# A nanobody interface with a bacterial mRNA interferase

The target, a bacterial mRNA interferase: MNAMTIRRWSIYRANLDPVIGSEQGKSRPVLVISEDAINDLLNIVNVIPITTRKPGRRVFPNEVLIPANNFGLASESIILCHQIRTLDKQRLSSLYGAVTDSGKQVEVLDALCFQLGIDRA

The starting nanobody (VHH): QVQLVESGGGLVQAGGSLRLSCAASGSVSGMLWAGWYRQAPGKQREVVATSIDEDYIYYADSVKGRFTISRDNDKNTVDLQMNNLKPEDTADYYCRAWIKTDSGRSLFYWGQGTQVTVSS

Backbone model:
Amino acid sequence: MNAMTIRRWSIYRANLDPVIGSEQGKSRPVLVISEDAINDLLNIVNVIPITTRKPGRRVFPNEVLIPANNFGLASESIILCHQIRTLDKQRLSSLYGAVTDSGKQVEVLDALCFQLGIDRA
Amino acid sequence: QVQLVESGGGLVQAGGSLRLSCAASGSVSGMLWAGWYRQAPGKQREVVATSIDEDYIYYADSVKGRFTISRDNDKNTVDLQMNNLKPEDTADYYCRAWIKTDSGRSLFYWGQGTQVTVSS
Repeated sequence: MNAMTIRRWSIYRANLDPVIGSEQGKSRPVLVISEDAINDLLNIVNVIPITTRKPGRRVFPNEVLIPANNFGLASESIILCHQIRTLDKQRLSSLYGAVTDSGKQVEVLDALCFQLGIDRA
Repeated sequence: QVQLVESGGGLVQAGGSLRLSCAASGSVSGMLWAGWYRQAPGKQREVVATSIDEDYIYYADSVKGRFTISRDNDKNTVDLQMNNLKPEDTADYYCRAWIKTDSGRSLFYWGQGTQVTVSS
């Protein structure tokens, strides 16, 4: 088992359990959003869980839609920016792909700013 | 470029009413979330009311039952109907909105503020 270099914007499978209440759990895709300098320095990363979009599911300003067959995800998916987590790297396993589109990356950062009430300069 | 412009502030006697209005102008594709904040002299800015469309509305406890937030998404406006005003409602009132621009990017914008003074 080789040590993996974990990069911002990559989508990995991660075990999110245990959780309680409304916390997003189970093993699922997660998006790495922490800066690479910090990813290299620490044993932890910050990630955002991704869920498959069910029919009729509304997408809120603290969420980002990924169309099907993008970035290594087969199904239409939602990035749940309100469920950001800190994980030890050991929780991450297989790589799905990466959000390589700069417009989509900006959408994620904007959704995080909405969630946290941060005015962008 | 997007601007938020408030109107409707002024001087009113306690027990009276005012209606504040906020309009977004510029390259606006949508107003996805909007709210009203206020800042009294010497105090921190505080949230008064917010909405995501008409389904998800928040009011601060101090204004529940007296203030009503409403939206017109076709005109990109958010209004605050303020009834039974009290001297403690005296403040600068600010519109804040999460605006999707024609470029597809969404950001928070603030208006310049409108003064409300409630005399006893």

The site combines a helical stretch of the target, including V106, D110 and F114, with two loop segments, one carrying R58, F60 and P61 and the other running from G117 to R120. The binder's CDR2 faces the first loop, while CDR3 covers the helix and the second. W33 in CDR1 rests against target F114, and framework W110 hydrogen-bonds to target D119.

Numbering is sequential along each chain and follows no antibody scheme. Residues belong to the binder unless assigned to the target. All structures and effects described here come from computation rather than experiment. Each design is made from, and compared with, the best one so far, called the template.

## CDR3 and the surface around target F114

The first design combines Y56L in CDR2 with R96I, W98L and R105L in CDR3, and is predicted to destabilize the complex severely. In the template, Y56 lies against target F60, and W98 against target D110 and F114. R96 and R105 form salt bridges with target D119 and D110, respectively. The variant cannot be placed reliably, perhaps because aliphatic side chains leave those carboxylates without partners.

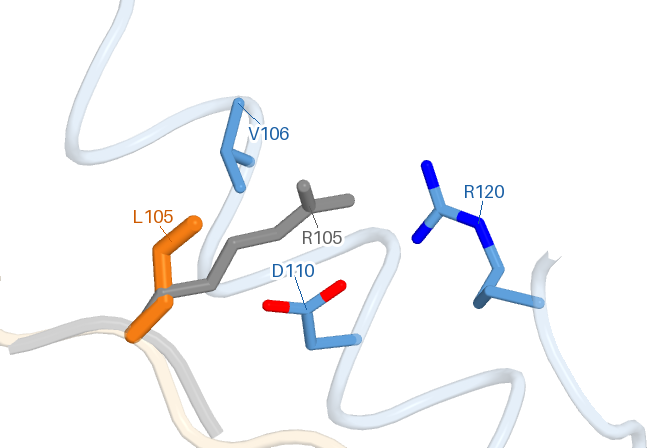
R105L overlaid on the template pose near target V106, D110 and R120, with the old side chain gray, the new one orange and target residues blue. Dashes in these pictures mark polar contacts in a single prediction; the text follows the consensus of the predictions, so the two can differ.

With Y56D, W98I, L107E and F108W, the modelled interaction gets much weaker, and no dependable binding geometry emerges. Acids replace the side chains that lay against target F60 and R120. Both aromatic CDR3 partners of target F114 also change, position 98 losing its rings and position 108 growing larger. Any of these could spoil the fit.

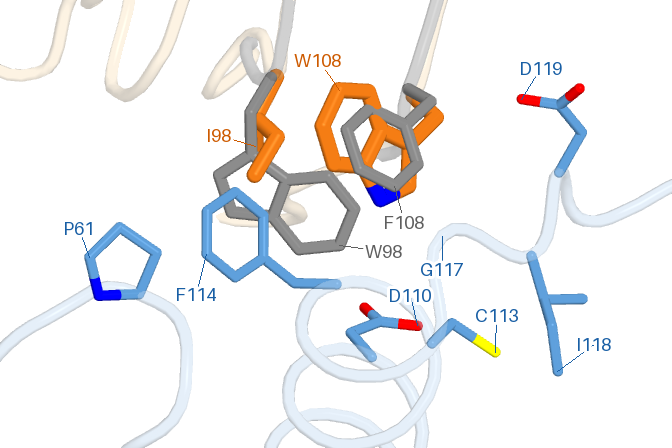
F108W and W98I superimposed on the template pose, with target D110, F114 and G117.

The combination of I52L, W98F and F108Y is expected to enhance affinity, and becomes the template. In CDR2, I52 only grazes target R58 and F60, whereas L52, branching farther from the backbone, settles against target F60 and P61. The smaller F98 keeps the contact with target F114 and exchanges target D110 for the nonpolar target P61. Y108 preserves the packing against target F114 and G117 and adds a hydrogen bond to the backbone of target F114. Each change is chemically plausible, but their contributions cannot be separated.

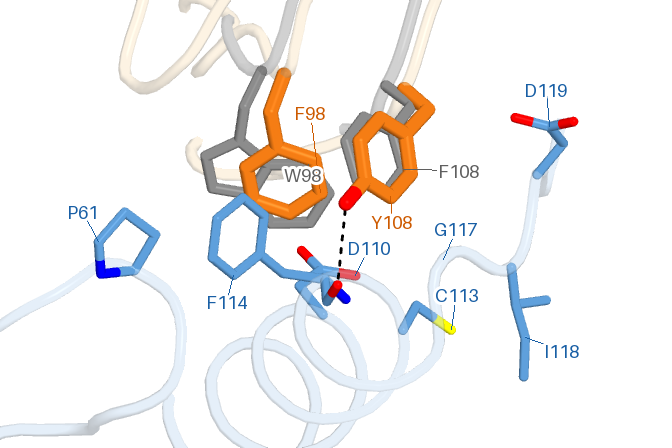
F108Y and W98F beside target P61, F114 and G117.

Introducing L107F and Y108W is expected to reduce affinity sharply. L107 only brushes target D110 and R120 in the template, so it has little contact to lose, whereas Y108 supplies both packing and a hydrogen bond. The variant's placement is uncertain, but the bulkier indole, lacking a hydroxyl, may fit poorly beside the target backbone.

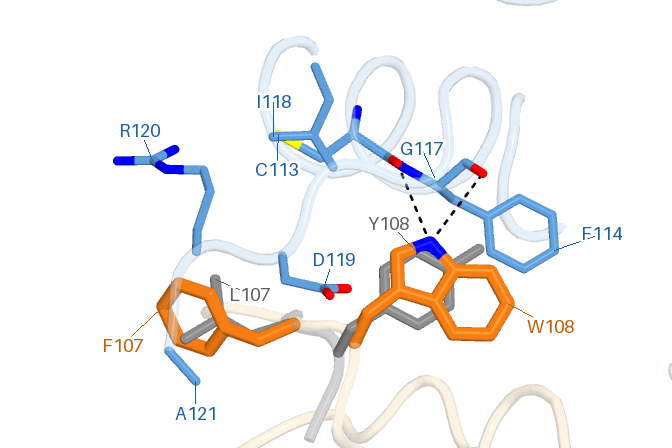
Y108W and L107F near target F114, G117 and R120.

A design carrying L32V, R96Y, G104N and Y108T gives a far weaker modelled interaction, with no trustworthy pose. Valine shortens the CDR1 side chain that meets target P61, and threonine removes the ring at position 108. Tyrosine cannot reproduce the salt bridge from R96 to target D119. G104 has only marginal contact with target D110, and any effect of replacing it is hidden among these losses.

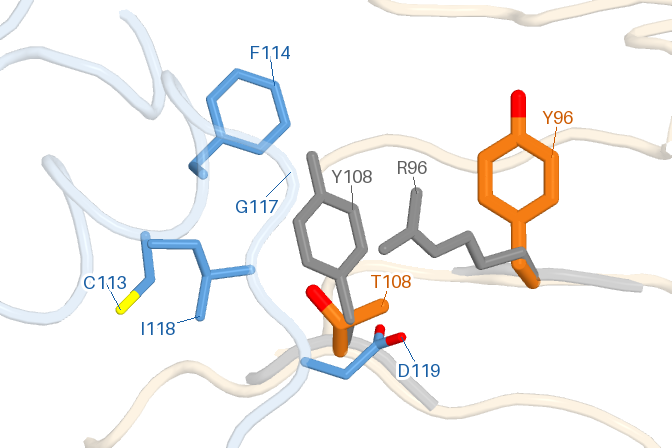
Y108T and R96Y laid onto the template pose beside target F114, G117 and D119.

Together, L32Y, L52I, L107F and Y108H are predicted to destabilize the complex greatly. The mutations alter two leucines that touch target P61, enlarge position 107, and put a smaller, more polar ring in the place next to target F114. Disrupted nonpolar packing is a reasonable inference, although the new contacts cannot be read with confidence.

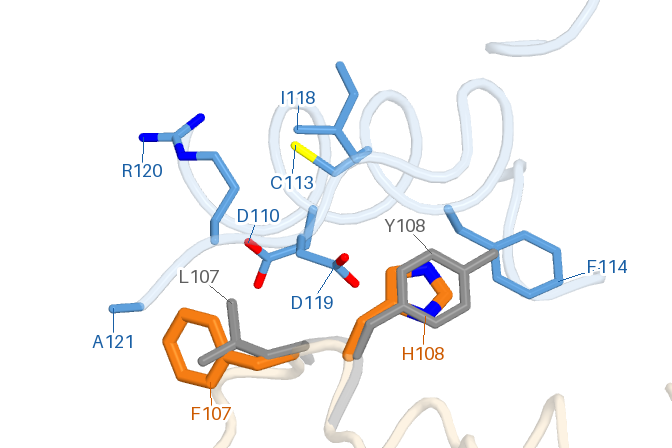
Y108H and L107F on the template pose, with target D110, F114 and R120.

## The helix face and the edges of the site

The CDR3 pair T101L and S106R is predicted to stabilize the complex, and both mutations are carried forward. S106 already lies against target D110 and hydrogen-bonds to it through its own backbone. R106 keeps both interactions and adds a hydrogen bond to the backbone of target E107. A long, positive side chain plausibly suits this acidic face. Position 101 makes no persistent target contact before or after, though an indirect contribution remains possible.

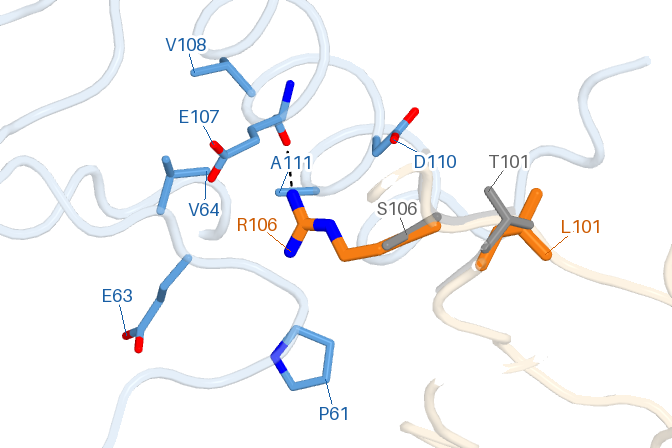
S106R and T101L, with target E63, E107 and D110.

Adding S29R in CDR1 and D102L in CDR3 leaves predicted affinity essentially unchanged, and the template is retained. Neither position engages the target consistently with either side chain. Making the binder more positive away from the contact surface appears to achieve little.

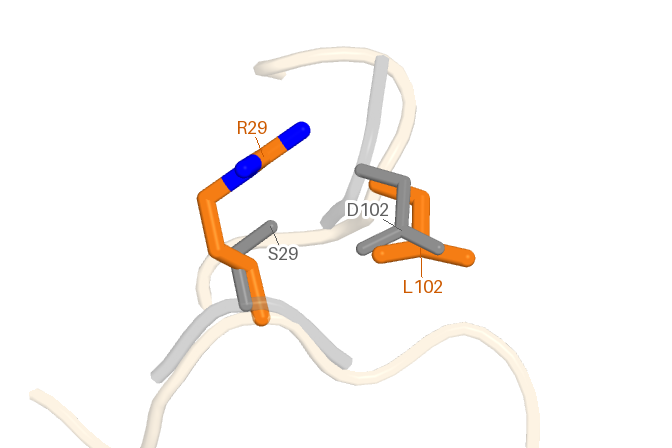
S29R and D102L, with no target residue close enough to be drawn.

The modelled interaction becomes much weaker with L52H and R105P, which yield no reliable arrangement of the complex. Histidine brings polarity to a position that rests on target F60 and P61. Proline removes the side chain that lies along target V106 and pairs with target D110, and it may also distort CDR3. Any relief of repulsion between R105 and the nearby target R120 seems insufficient to compensate.

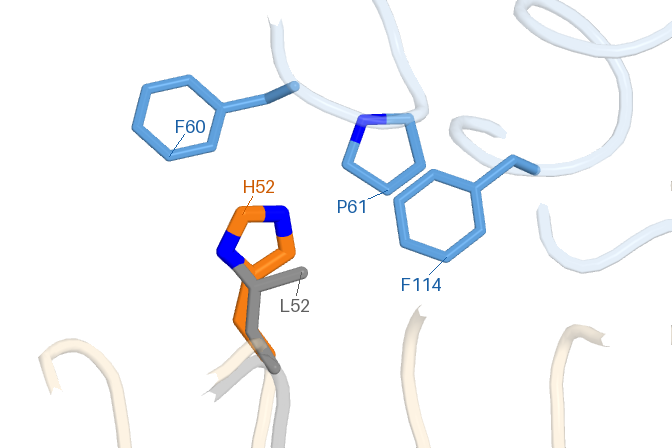
L52H beside target F60, P61 and F114.

## The target's R58–P61 loop and its neighbors

The next design introduces G30S, Y56I, D102L and G104N, and is expected to enhance affinity, so it replaces the template. I56 maintains the contact that Y56 makes with target F60, suggesting that a ring is unnecessary here. The unchanged neighbor D55 gains a salt bridge with target R58, perhaps because the smaller residue lets CDR2 adjust. N104 makes a glancing contact with target D110, while S30 and L102 have no lasting partners on the target. No single mutation can be credited.

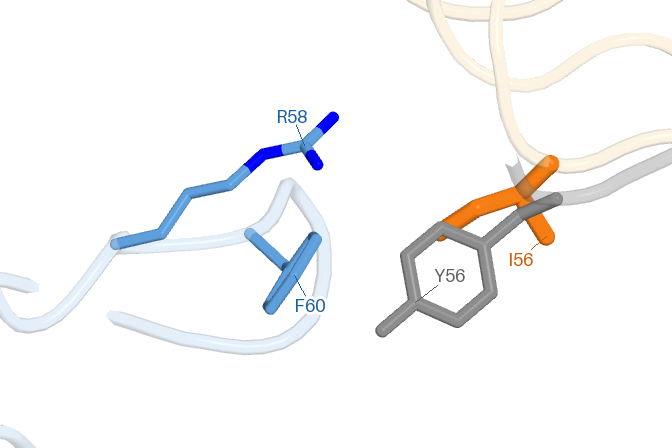
Y56I next to target R58 and F60.

With L32I, L52Q and N104E, the modelled interaction gets weaker. I32 still meets target P61, as does Q52, but the polar glutamine loses leucine's contact with target F60. F98 also loses its contact with target P61, so the nonpolar cluster appears to loosen. E104 gives up the light contact with target D110, consistent with repulsion between two acids.

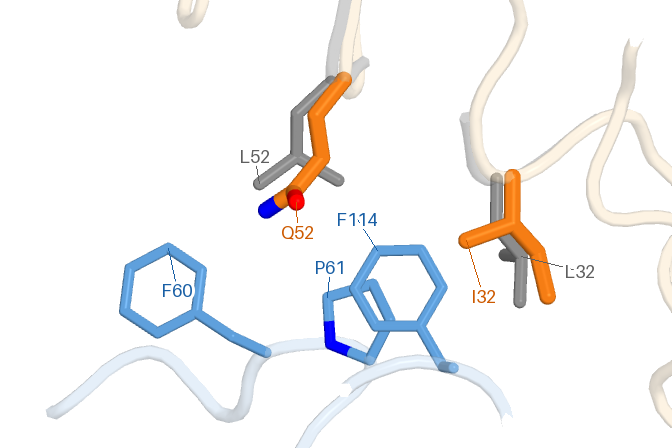
L52Q and L32I around target F60, P61 and F114.

F98T with Y108F is predicted to destabilize the complex strongly. Both new residues still touch target F114, but T98 no longer reaches target P61, and F108 lacks the hydrogen bond to the target backbone. Elsewhere, W110 loses its hydrogen bond to target D119. R106 exchanges its bond to the backbone of target E107 for a salt bridge with that residue and hydrogen bonds to the backbones of target P61 and E63. These new polar contacts apparently cannot make up for the losses.

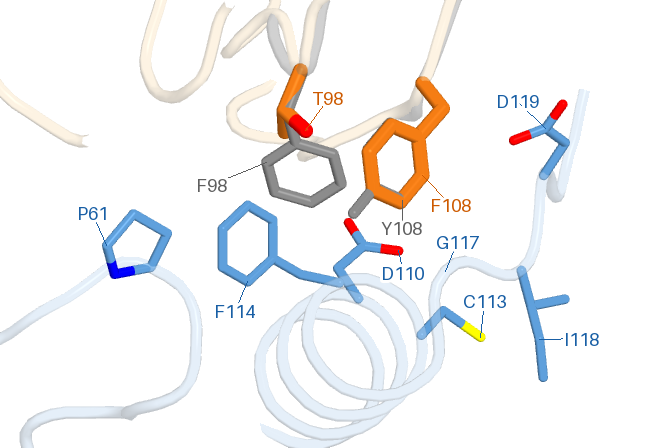
Y108F and F98T with target P61, F114, G117 and D119.

A large reduction in affinity is expected from L32H, D55S and Y108V. No pose is well supported, but each mutation affects an existing contact. Histidine makes a partner of target P61 more polar, serine cannot form a salt bridge with target R58, and valine has neither the ring nor the hydroxyl that Y108 presents to target F114.

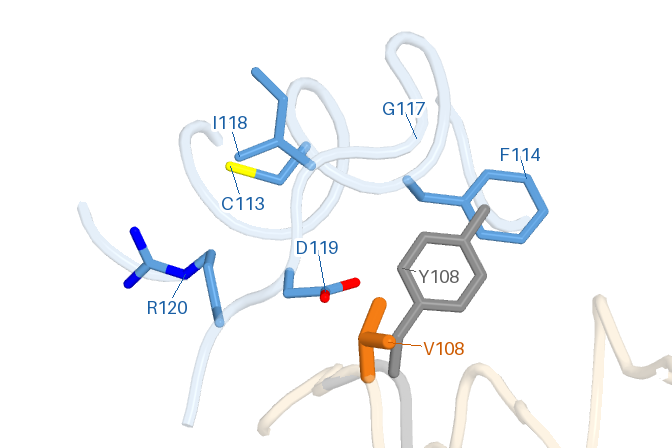
Y108V near target F114 and G117.

The reversions I56Y, N104G and R106S are expected to reduce affinity. Y56 still contacts target F60, but the salt bridge between D55 and target R58 disappears, supporting a link between that bridge and the residue at position 56. G104 loses its slight contact with target D110. S106 retains its backbone hydrogen bond to target D110 but gives up the packing there and the bond to target E107.

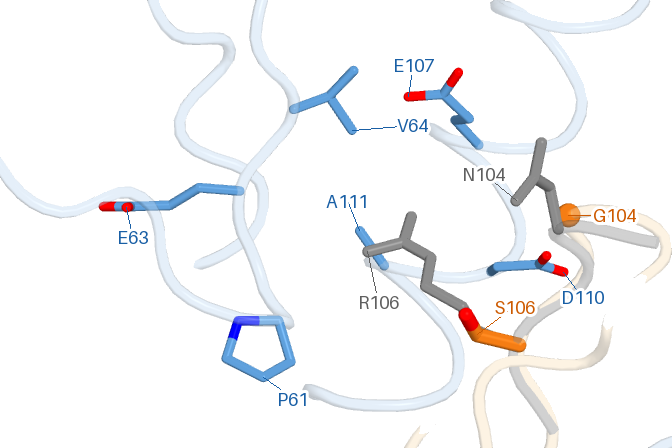
R106S and N104G beside target E107 and D110.

## Charged contacts around the nonpolar center

Combining L52K, D55L and F98P makes the modelled interaction far weaker and leaves the binder's position unresolved. Lysine puts a charge where leucine meets target F60 and P61, while D55L removes an acidic partner of target R58. Proline eliminates the ring spanning target P61 and F114 and restricts the backbone. Packing and charge pairing probably both suffer.

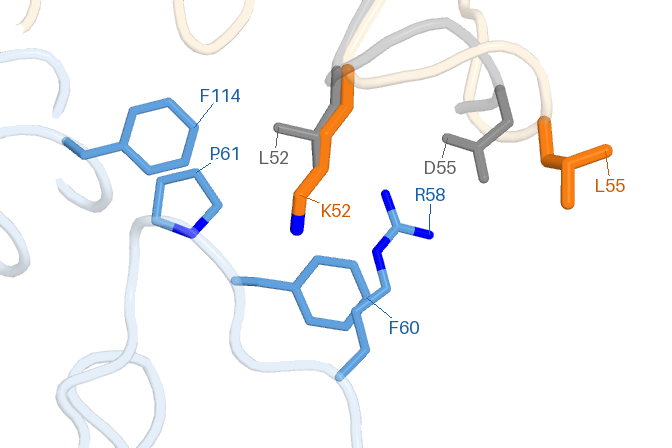
L52K and D55L overlaid on the template pose near target R58, F60 and P61.

The set D53W, R96Y and R106K is predicted to destabilize the complex severely, and no credible pose is found. D53 and R96 form salt bridges with target R58 and D119, respectively, which neutral aromatic residues cannot replace. Lysine preserves the charge at position 106 but offers fewer hydrogen-bonding options than arginine. Its own effect cannot be distinguished here.

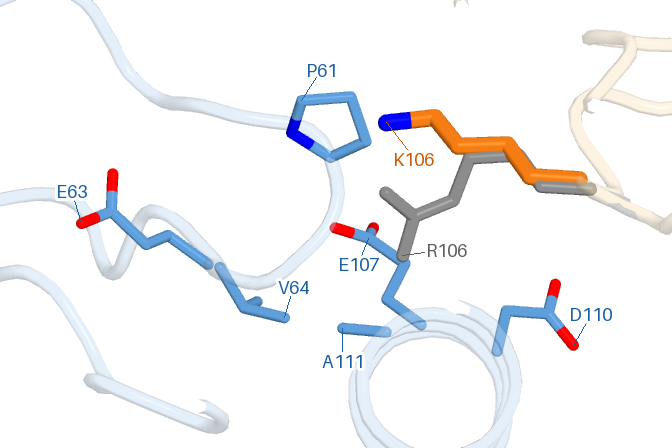
R106K with target E63, E107 and D110.

Affinity is expected to fall steeply with W33I, R96H, R106N and Y108W. The geometry is too uncertain to assign new contacts, but two partners of target F114 change size, one shrinking and one growing. The shorter, largely neutral H96 and N106 are also unlikely to reproduce the arginines' reach toward target D119 and E107.

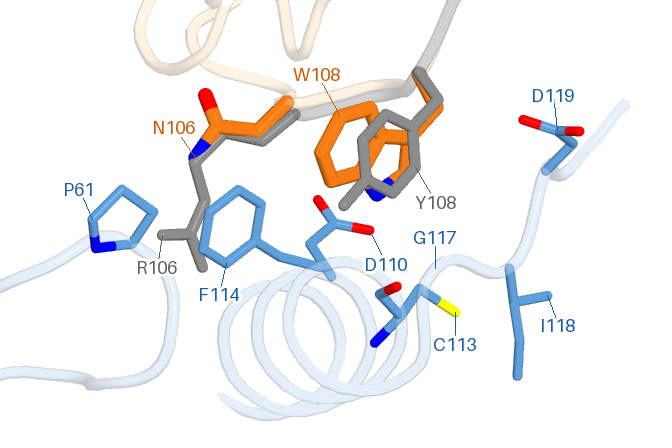
Y108W and R106N superimposed on the template pose, with target D110, F114 and G117.

For R105V and R106Y, the modelled interaction is much weaker, with no well-defined binding mode. In the template, both arginines engage target D110, while R105 also contacts target V106 and R106 bonds to the backbone of target E107. Removing both charges probably leaves CDR3 poorly matched to the acidic helix.

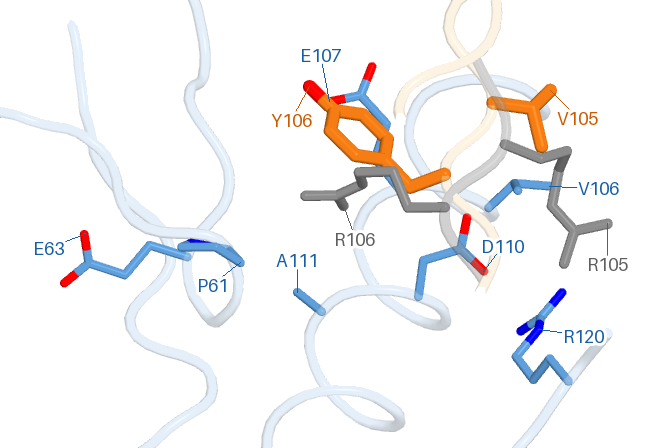
R106Y and R105V near target V106, E107 and D110.

## The interface as a whole

The best design carries G30S, I52L, Y56I, W98F, T101L, D102L, G104N, S106R and F108Y. Its interface is modelled with confidence, and its complex is predicted to be far more stable than that of the starting nanobody.

Its sequence is: QVQLVESGGGLVQAGGSLRLSCAASGSVSSMLWAGWYRQAPGKQREVVATSLDEDIIYYADSVKGRFTISRDNDKNTVDLQMNNLKPEDTADYYCRAFIKLLSNRRLYYWGQGTQVTVSS

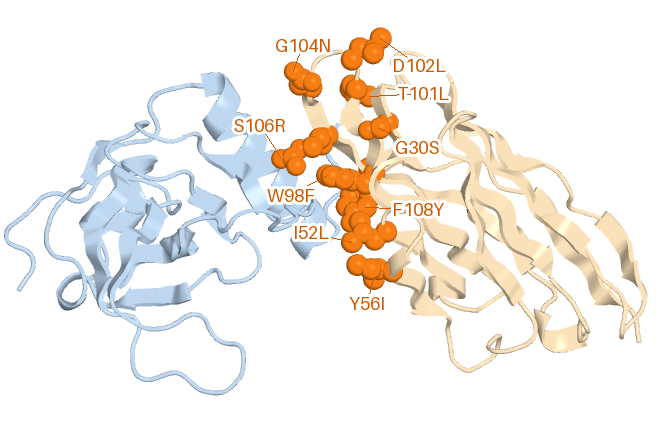
The whole final complex, with the target pale blue, the binder pale orange and side chains that differ from the start as orange spheres.

The predictions favor a closely fitted nonpolar center over target F60, P61 and F114. Aliphatic L32, L52 and I56 cover the loop, while aromatic W33, F98 and Y108 gather around target F114. Tyrosine appears well suited to position 108 because it combines a ring with a hydrogen bond to the target backbone.

Around this center, they favor complementary charges and hydrogen bonds. Acidic D53 and D55 face target R58. R96 pairs with target D119, which W110 also engages, and bonds to the backbone of target G117. R105 and R106 supply long, positive side chains along the helix bearing target E107 and D110.

The predictions disfavor designs that strip out these charges, put polar residues at position 52, remove the ring at 98, or replace Y108 with a larger or smaller side chain. Because every design changes several residues at once, these preferences are inferred from combinations and are less certain for any one position alone.